# A nanobody against a mycobacterial carrier domain

The binder covers a patch of short helices and adjoining loops on a carrier domain-containing protein from Mycobacteriales, a surface that mixes hydrophobic, small polar and charged side chains.

Target sequence: MPHPADDTLTHAVADLVAQATDGIIDVSSTETAGTSFADAGMTSLSFLRLVDALEIRYGIEIDLEHDIGSMRTVALIVEYLRAQGLP

Starting nanobody (VHH): DVQLVESGGGLVQPGGSLRLSCAASGFTFSDFDMSWFRQAPGKEREFIGAISYDGSSTYYAVSEKGRFTISRDNSKNTLYLQMNSLRPEDTAVYYCAAGILTADIPTPGGWLYWGQGTLVTVSS

Predicted complex (target, then binder):
Amino acid sequence: MPHPADDTLTHAVADLVAQATDGIIDVSSTETAGTSFADAGMTSLSFLRLVDALEIRYGIEIDLEHDIGSMRTVALIVEYLRAQGLP
Amino acid sequence: DVQLVESGGGLVQPGGSLRLSCAASGFTFSDFDMSWFRQAPGKEREFIGAISYDGSSTYYAVSEKGRFTISRDNSKNTLYLQMNSLRPEDTAVYYCAAGILTADIPTPGGWLYWGQGTLVTVSS
Repeated sequence: MPHPADDTLTHAVADLVAQATDGIIDVSSTETAGTSFADAGMTSLSFLRLVDALEIRYGIEIDLEHDIGSMRTVALIVEYLRAQGLP
Repeated sequence: DVQLVESGGGLVQPGGSLRLSCAASGFTFSDFDMSWFRQAPGKEREFIGAISYDGSSTYYAVSEKGRFTISRDNSKNTLYLQMNSLRPEDTAVYYCAAGILTADIPTPGGWLYWGQGTLVTVSS
């Protein structure tokens, strides 16, 4: 189940999405955390920037061959990060 | 290692039909969105259509709407392209690709993994 938009980790991920997309997908979109990035306007370049930003921010390595299914929405990314032991 | 292998290409008469397959291995097929592109000699690679990881959504280039149908069978790790009412202009090498749906779906640089292609020739 998606968490409310006031979840600290959800906000942090939504902020990274906004940064990676140069504001096209802004932080307010986290109230619709189930909205796919494609429907929200994310490009392939912005998606790769987001993956890089997540790796840098959280000190993790994302393996798209295995992890791509977790990268489709803010809510799924949050679940992925929590599974890695992150707050 | 990721492998995508297209098959089913060949010579077909105008007005005919052909079904292409793309066999996938080396990754979790049901986690990936899939697409078909084609490239005619001397032209840029052209988007045909895409299908979401679970098959719930399909997207088609405007020019191909109504003639081509994309489907997938996640139990067989296979993507399909059914092509009907073929025209000489459909002559091309057809490629499948795997990745994640994004707003720039038609752009070939947005897809992560590509097959080697299968040739379709429509005689004129």

Numbering runs sequentially along each chain and follows no antibody scheme. All structures and effects here come from computation, not from experiment.

In the starting model, the binder's CDR3 loop lies along target residues G41 to S44 and reaches target F47, I68 and R72. CDR1 meets target E65, I68, G69 and R72, while CDR2 adds a contact with that arginine. Each variant carries substitutions in the binder and is compared with the reference, the best design so far.

## CDR3 and CDR1 across the patch

Do G26R and D104S make this binder stickier to the target?

Result: No, it is predicted to be less sticky. Binder G26 only grazes target E65, whereas D104 rests against target T43 and S44 and hydrogen-bonds to both the backbone and side chain of S44. The variant has no reliable bound model. Serine may be a poor substitute in those bonds, though G26R could also contribute.

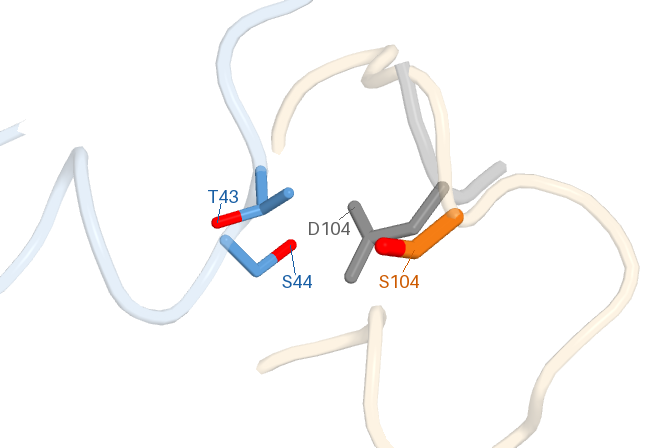
D104S beside target T43 and S44, with the old side chain in gray, the new one in orange and target residues in blue. These views use one predicted model apiece and draw its polar contacts as dashes; the discussion ignores those that don't recur across predictions.

Do D33Q, G99Y and I100Q make this nanobody a weaker binder?

Result: Yes, far weaker in the prediction. In the reference, D33 forms a salt bridge with target R72, G99 brushes target I68, and I100 sits against target F47, I68 and R72. The variant cannot be placed confidently. Lost charge, added bulk and a polar amide at a hydrophobic contact are all plausible causes.

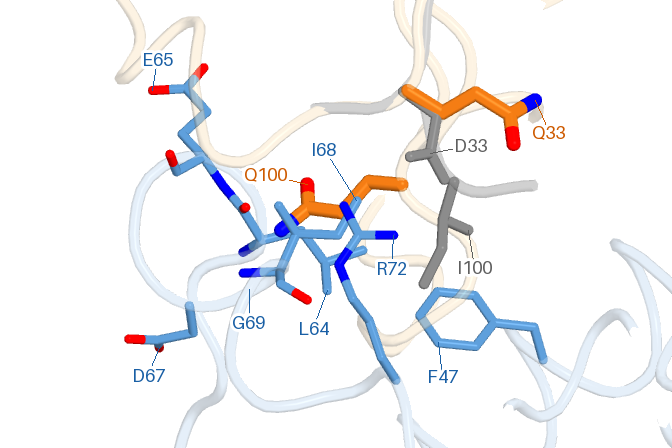
D33Q and I100Q laid onto the earlier design's pose, near target F47, I68 and R72.

What do T102H and A103M do to binding?

Result: They greatly weaken predicted binding. Binder T102 touches target T43 and S44, while A103 lies against target G41 and shares a backbone hydrogen bond with target M42. No dependable pose emerges, perhaps because one or both larger side chains hold the backbones apart.

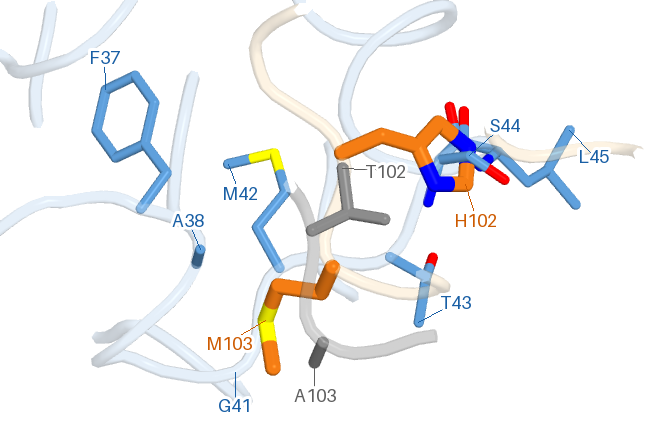
T102H and A103M overlaid on the earlier pose, beside target G41, M42, T43 and S44.

Do I100T, T102P and D104A reduce binding to the target?

Result: Yes, they sharply reduce computed binding. Threonine offers target F47 and I68 less hydrophobic surface, proline constrains the loop beside target T43, and alanine cannot make the aspartate's hydrogen bonds to target S44. With the bound arrangement uncertain, no one substitution can be blamed.

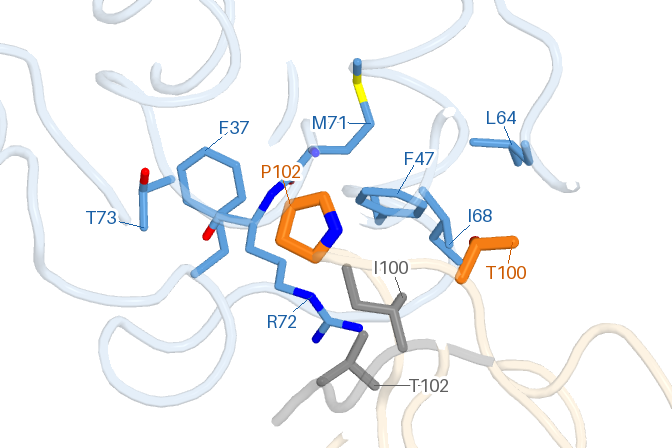
I100T and T102P laid onto the earlier pose, with target F37, F47, I68 and R72.

Does D104E help, hurt or make no difference?

Result: It hurts predicted binding. Glutamate keeps the charge and adds one methylene, yet the variant has no trustworthy pose. The hydrogen bonds to target S44 probably depend on the shorter reach of aspartate, so negative charge alone seems insufficient.

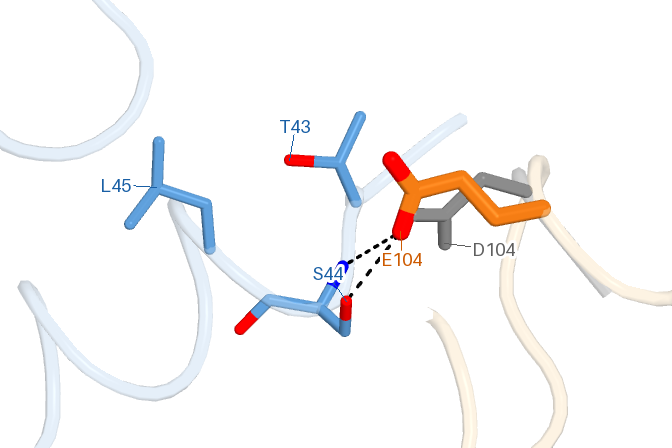
D104E next to target T43, S44 and L45.

## Around target F47 and I68

Do T102L and L112F make the binder stickier?

Result: Yes, it is modelled as stickier, and this variant becomes the reference. L102 keeps the threonine's contacts with target T43 and S44 and adds target F37, M42 and F47. Where L112 only skims target L64 and I68, F112 settles against target F47, L48 and I68. Both appear to bury more hydrophobic surface, although their shares of the gain are unknown.

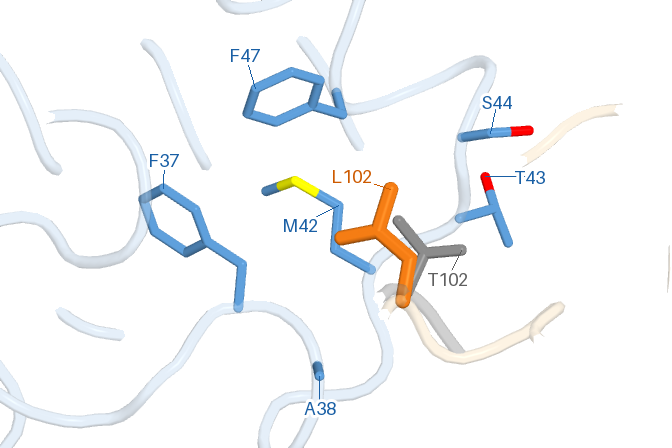
T102L among target F37, M42, T43, S44 and F47.

Do I100P and L102F make the nanobody a weaker binder?

Result: Yes, it is expected to be much weaker. In the reference, I100 and L102 both lean on target F47, but the variant's contacts cannot be assigned reliably. Proline may distort CDR3 as well as removing the isoleucine's packing. The effect of L102F cannot be separated here.

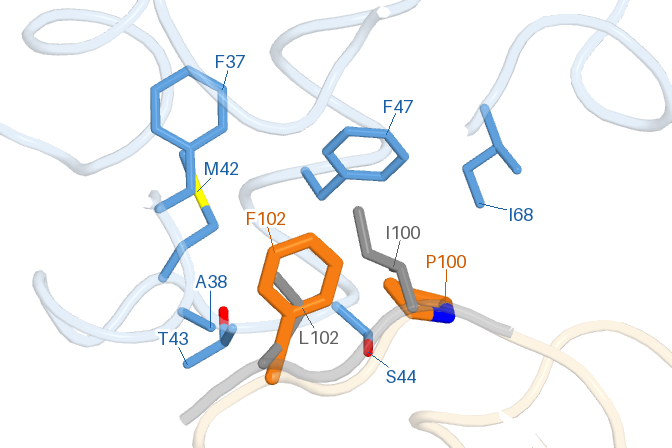
I100P and L102F with target F37, M42, F47 and I68.

What does I100T alone do to binding?

Result: It severely weakens modelled binding. Threonine is branched like isoleucine, but is smaller and carries a hydroxyl, and no convincing complex results. This suggests that the nonpolar contact of I100 with target F47 and I68 anchors the loop.

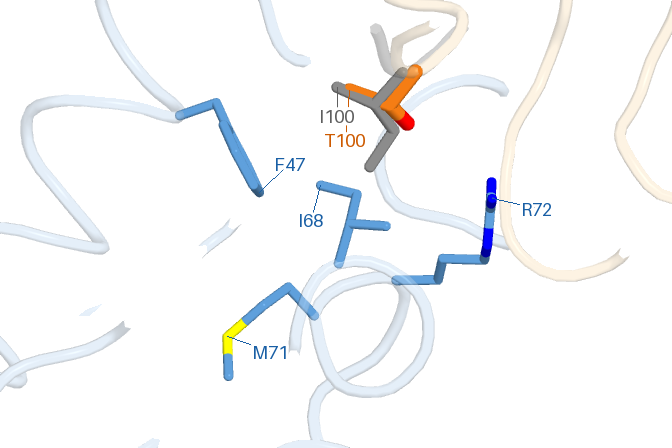
I100T facing target F47, I68, M71 and R72.

Do D33Y and L102E reduce binding?

Result: Yes, predicted binding falls steeply. Tyrosine cannot replace the salt bridge from D33 to target R72, and glutamate puts a charge where L102 meets hydrophobic target F37, M42 and F47. Either could explain why the variant finds no clear pose.

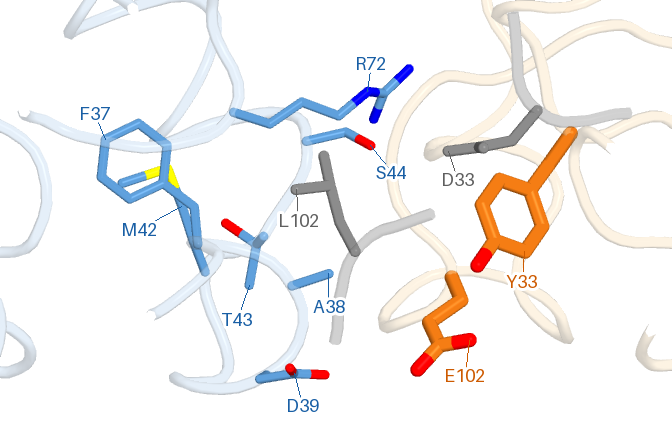
D33Y and L102E with target F37, M42, S44 and R72.

How does I100F rate: helpful, harmful or neutral?

Result: Harmful to predicted binding. F100 keeps the contacts with target F47, I68 and R72 and adds target M71, so the contacts alone do not explain the loss. The setback is smaller than with threonine, which suggests that hydrophobic character counts but the ring fits less well than isoleucine.

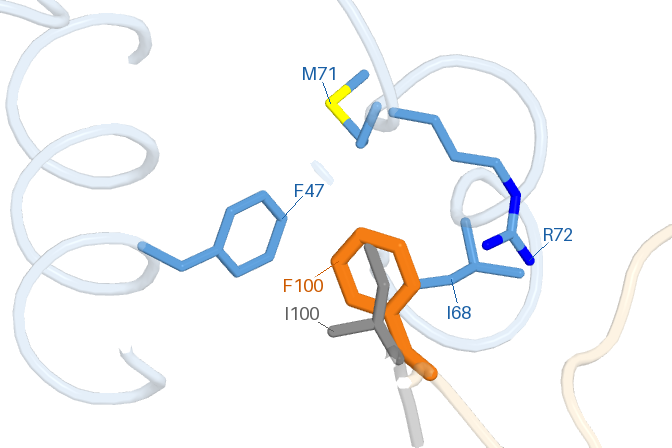
I100F beside target F47, I68, M71 and R72.

Do D31Y and I100S make the binder stickier?

Result: No, it is computed to be far less sticky. Binder D31 touches target G69 and has a backbone hydrogen bond with target R72; the variant is too uncertain to show whether these survive. Given the I100T result, a small polar serine is a likely cause, although D31Y is not tested alone.

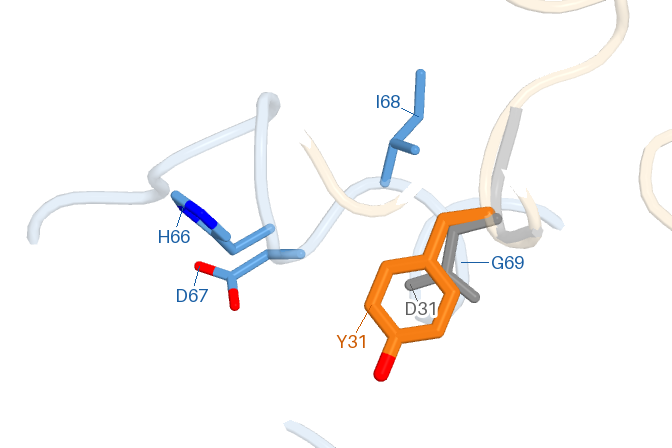
D31Y laid onto the earlier pose, near target H66, D67, I68 and G69.

## The outer part of CDR3

Does P106D make the nanobody a weaker binder?

Result: No, it is predicted to be a stronger one, and P106D joins T102L and L112F in the reference. Neither proline nor aspartate makes lasting contact with the target here, so the contacts do not explain the gain. A change in loop flexibility or overall charge is possible.

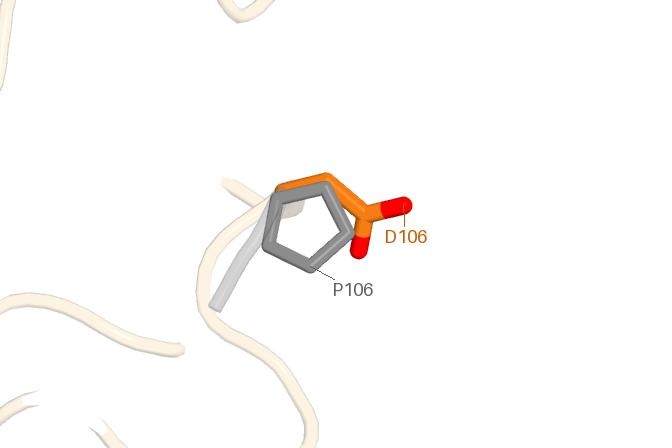
P106D, with no target residue close enough to be drawn.

## CDR1 and the CDR3 contact face

What do F32W, L102T and F112L do to binding?

Result: They weaken predicted binding by a wide margin. W32 keeps the phenylalanine's contacts with target E65 and I68 and adds target L64. The other two substitutions restore starting residues: T102 gives up target F37, M42 and F47, and L112 only just reaches target L48. Elsewhere, I100 regains a contact with target I68 that the current reference lacks, and D104 stops packing against target S44. The lost hydrophobic coverage probably accounts for part of the drop.

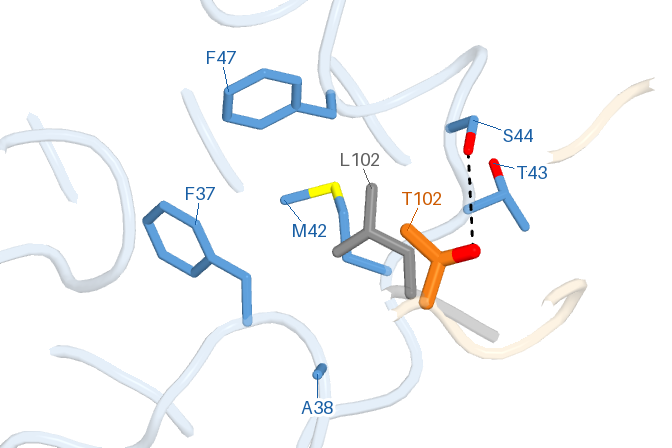
L102T among target F37, M42, T43, S44 and F47.

Does F32W by itself reduce binding?

Result: Yes, it reduces computed binding. W32 again adds target L64, and this time hydrogen-bonds to the backbone of target E65. Binder I100 gains contact with target I68 while F112 loses it, so the larger ring may disturb the packing around that residue. The loss is smaller than in the previous variant, which supports the value of L102 and F112 as a pair.

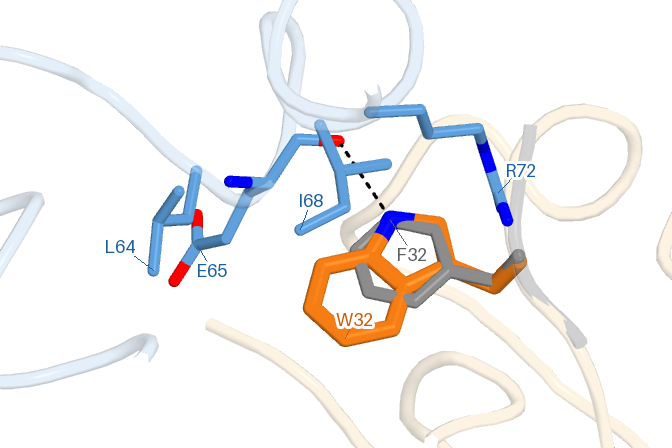
F32W beside target L64, E65, I68 and R72.

Do F32Q, D33N and A103V help, hurt or leave binding as it is?

Result: They hurt predicted binding badly. Glutamine removes the aromatic ring lying on target E65 and I68, asparagine removes the charge paired with target R72, and valine adds bulk beside target G41. The variant has no reliable pose, and any of the three may contribute.

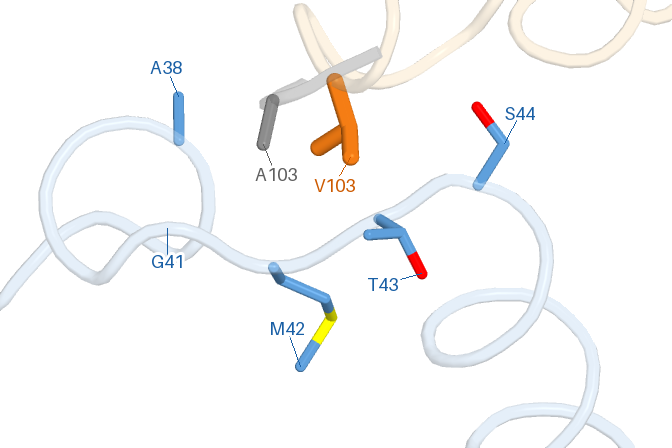
A103V overlaid on the earlier pose, near target A38, G41, M42 and T43.

Do L102F, I105R and T107E make the binder stickier?

Result: Yes, it is predicted to be stickier, and all three enter the reference. Like leucine, F102 contacts target M42, T43, S44 and F47, but it trades target F37 for A38. Binder I100 gains target I68 and loses target R72. Positions 105 and 107 have no persistent target contact before or after, and the gain cannot be assigned to one substitution. Since phenylalanine is accommodated at 102 here, I100P looks the likelier cause of the earlier loss with L102F.

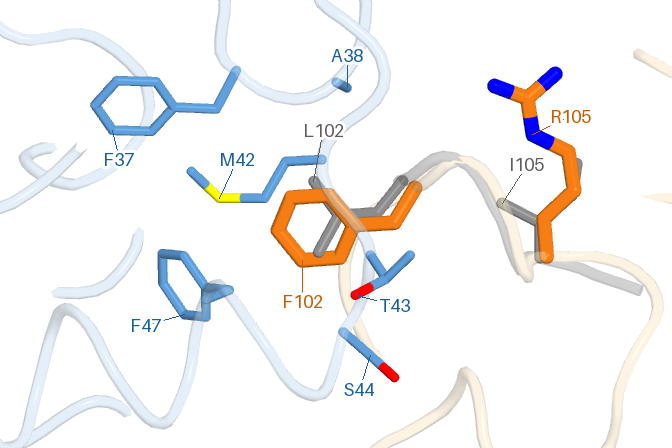
L102F and I105R with target A38, M42, T43, S44 and F47.

## The whole interface

The best design carries T102F, I105R, P106D, T107E and L112F. It is predicted to bind far better than the starting nanobody, and its interface is modelled with confidence.

Final sequence: DVQLVESGGGLVQPGGSLRLSCAASGFTFSDFDMSWFRQAPGKEREFIGAISYDGSSTYYAVSEKGRFTISRDNSKNTLYLQMNSLRPEDTAVYYCAAGILFADRDEPGGWFYWGQGTLVTVSS

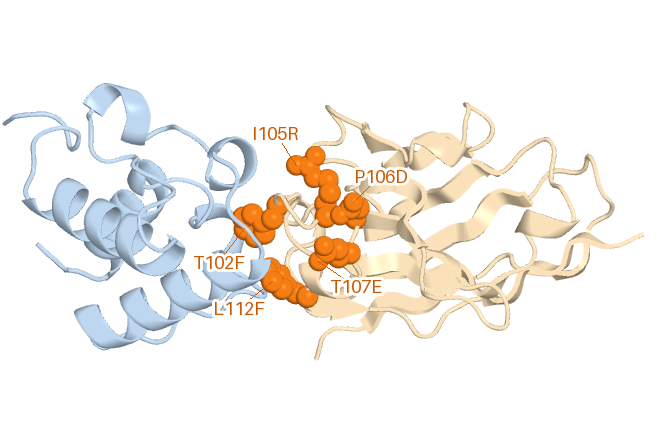
The final complex, with the target in pale blue, the binder in pale orange and the side chains that differ from the start as orange spheres.

What does this target want from a binder?

The predictions favor hydrophobic CDR3 side chains gathered around target F47: isoleucine at 100, leucine or phenylalanine at 102, and phenylalanine at 112. Together these also cover target M42, L48 and I68. In CDR1, phenylalanine at 32 is preferred to tryptophan against target E65 and I68.

Around that core, the favored designs keep their polar contacts. Binder D104 hydrogen-bonds to target S44, D33 pairs with target R72, and the small A103 bonds backbone to backbone with target M42. The case for D104 rests on a single substitution, whereas D33 and A103 change only alongside other positions. Away from the contact face, aspartate is favored over proline at binder position 106, for reasons that remain unclear.

The predictions argue against polar residues or proline at binder position 100, against lengthening or removing the acid at 104 and, less directly, against removing the charge at 33 or adding one at 102. They also caution against bulk for its own sake: I100F and F32W each touch more of the target, yet both lower predicted binding.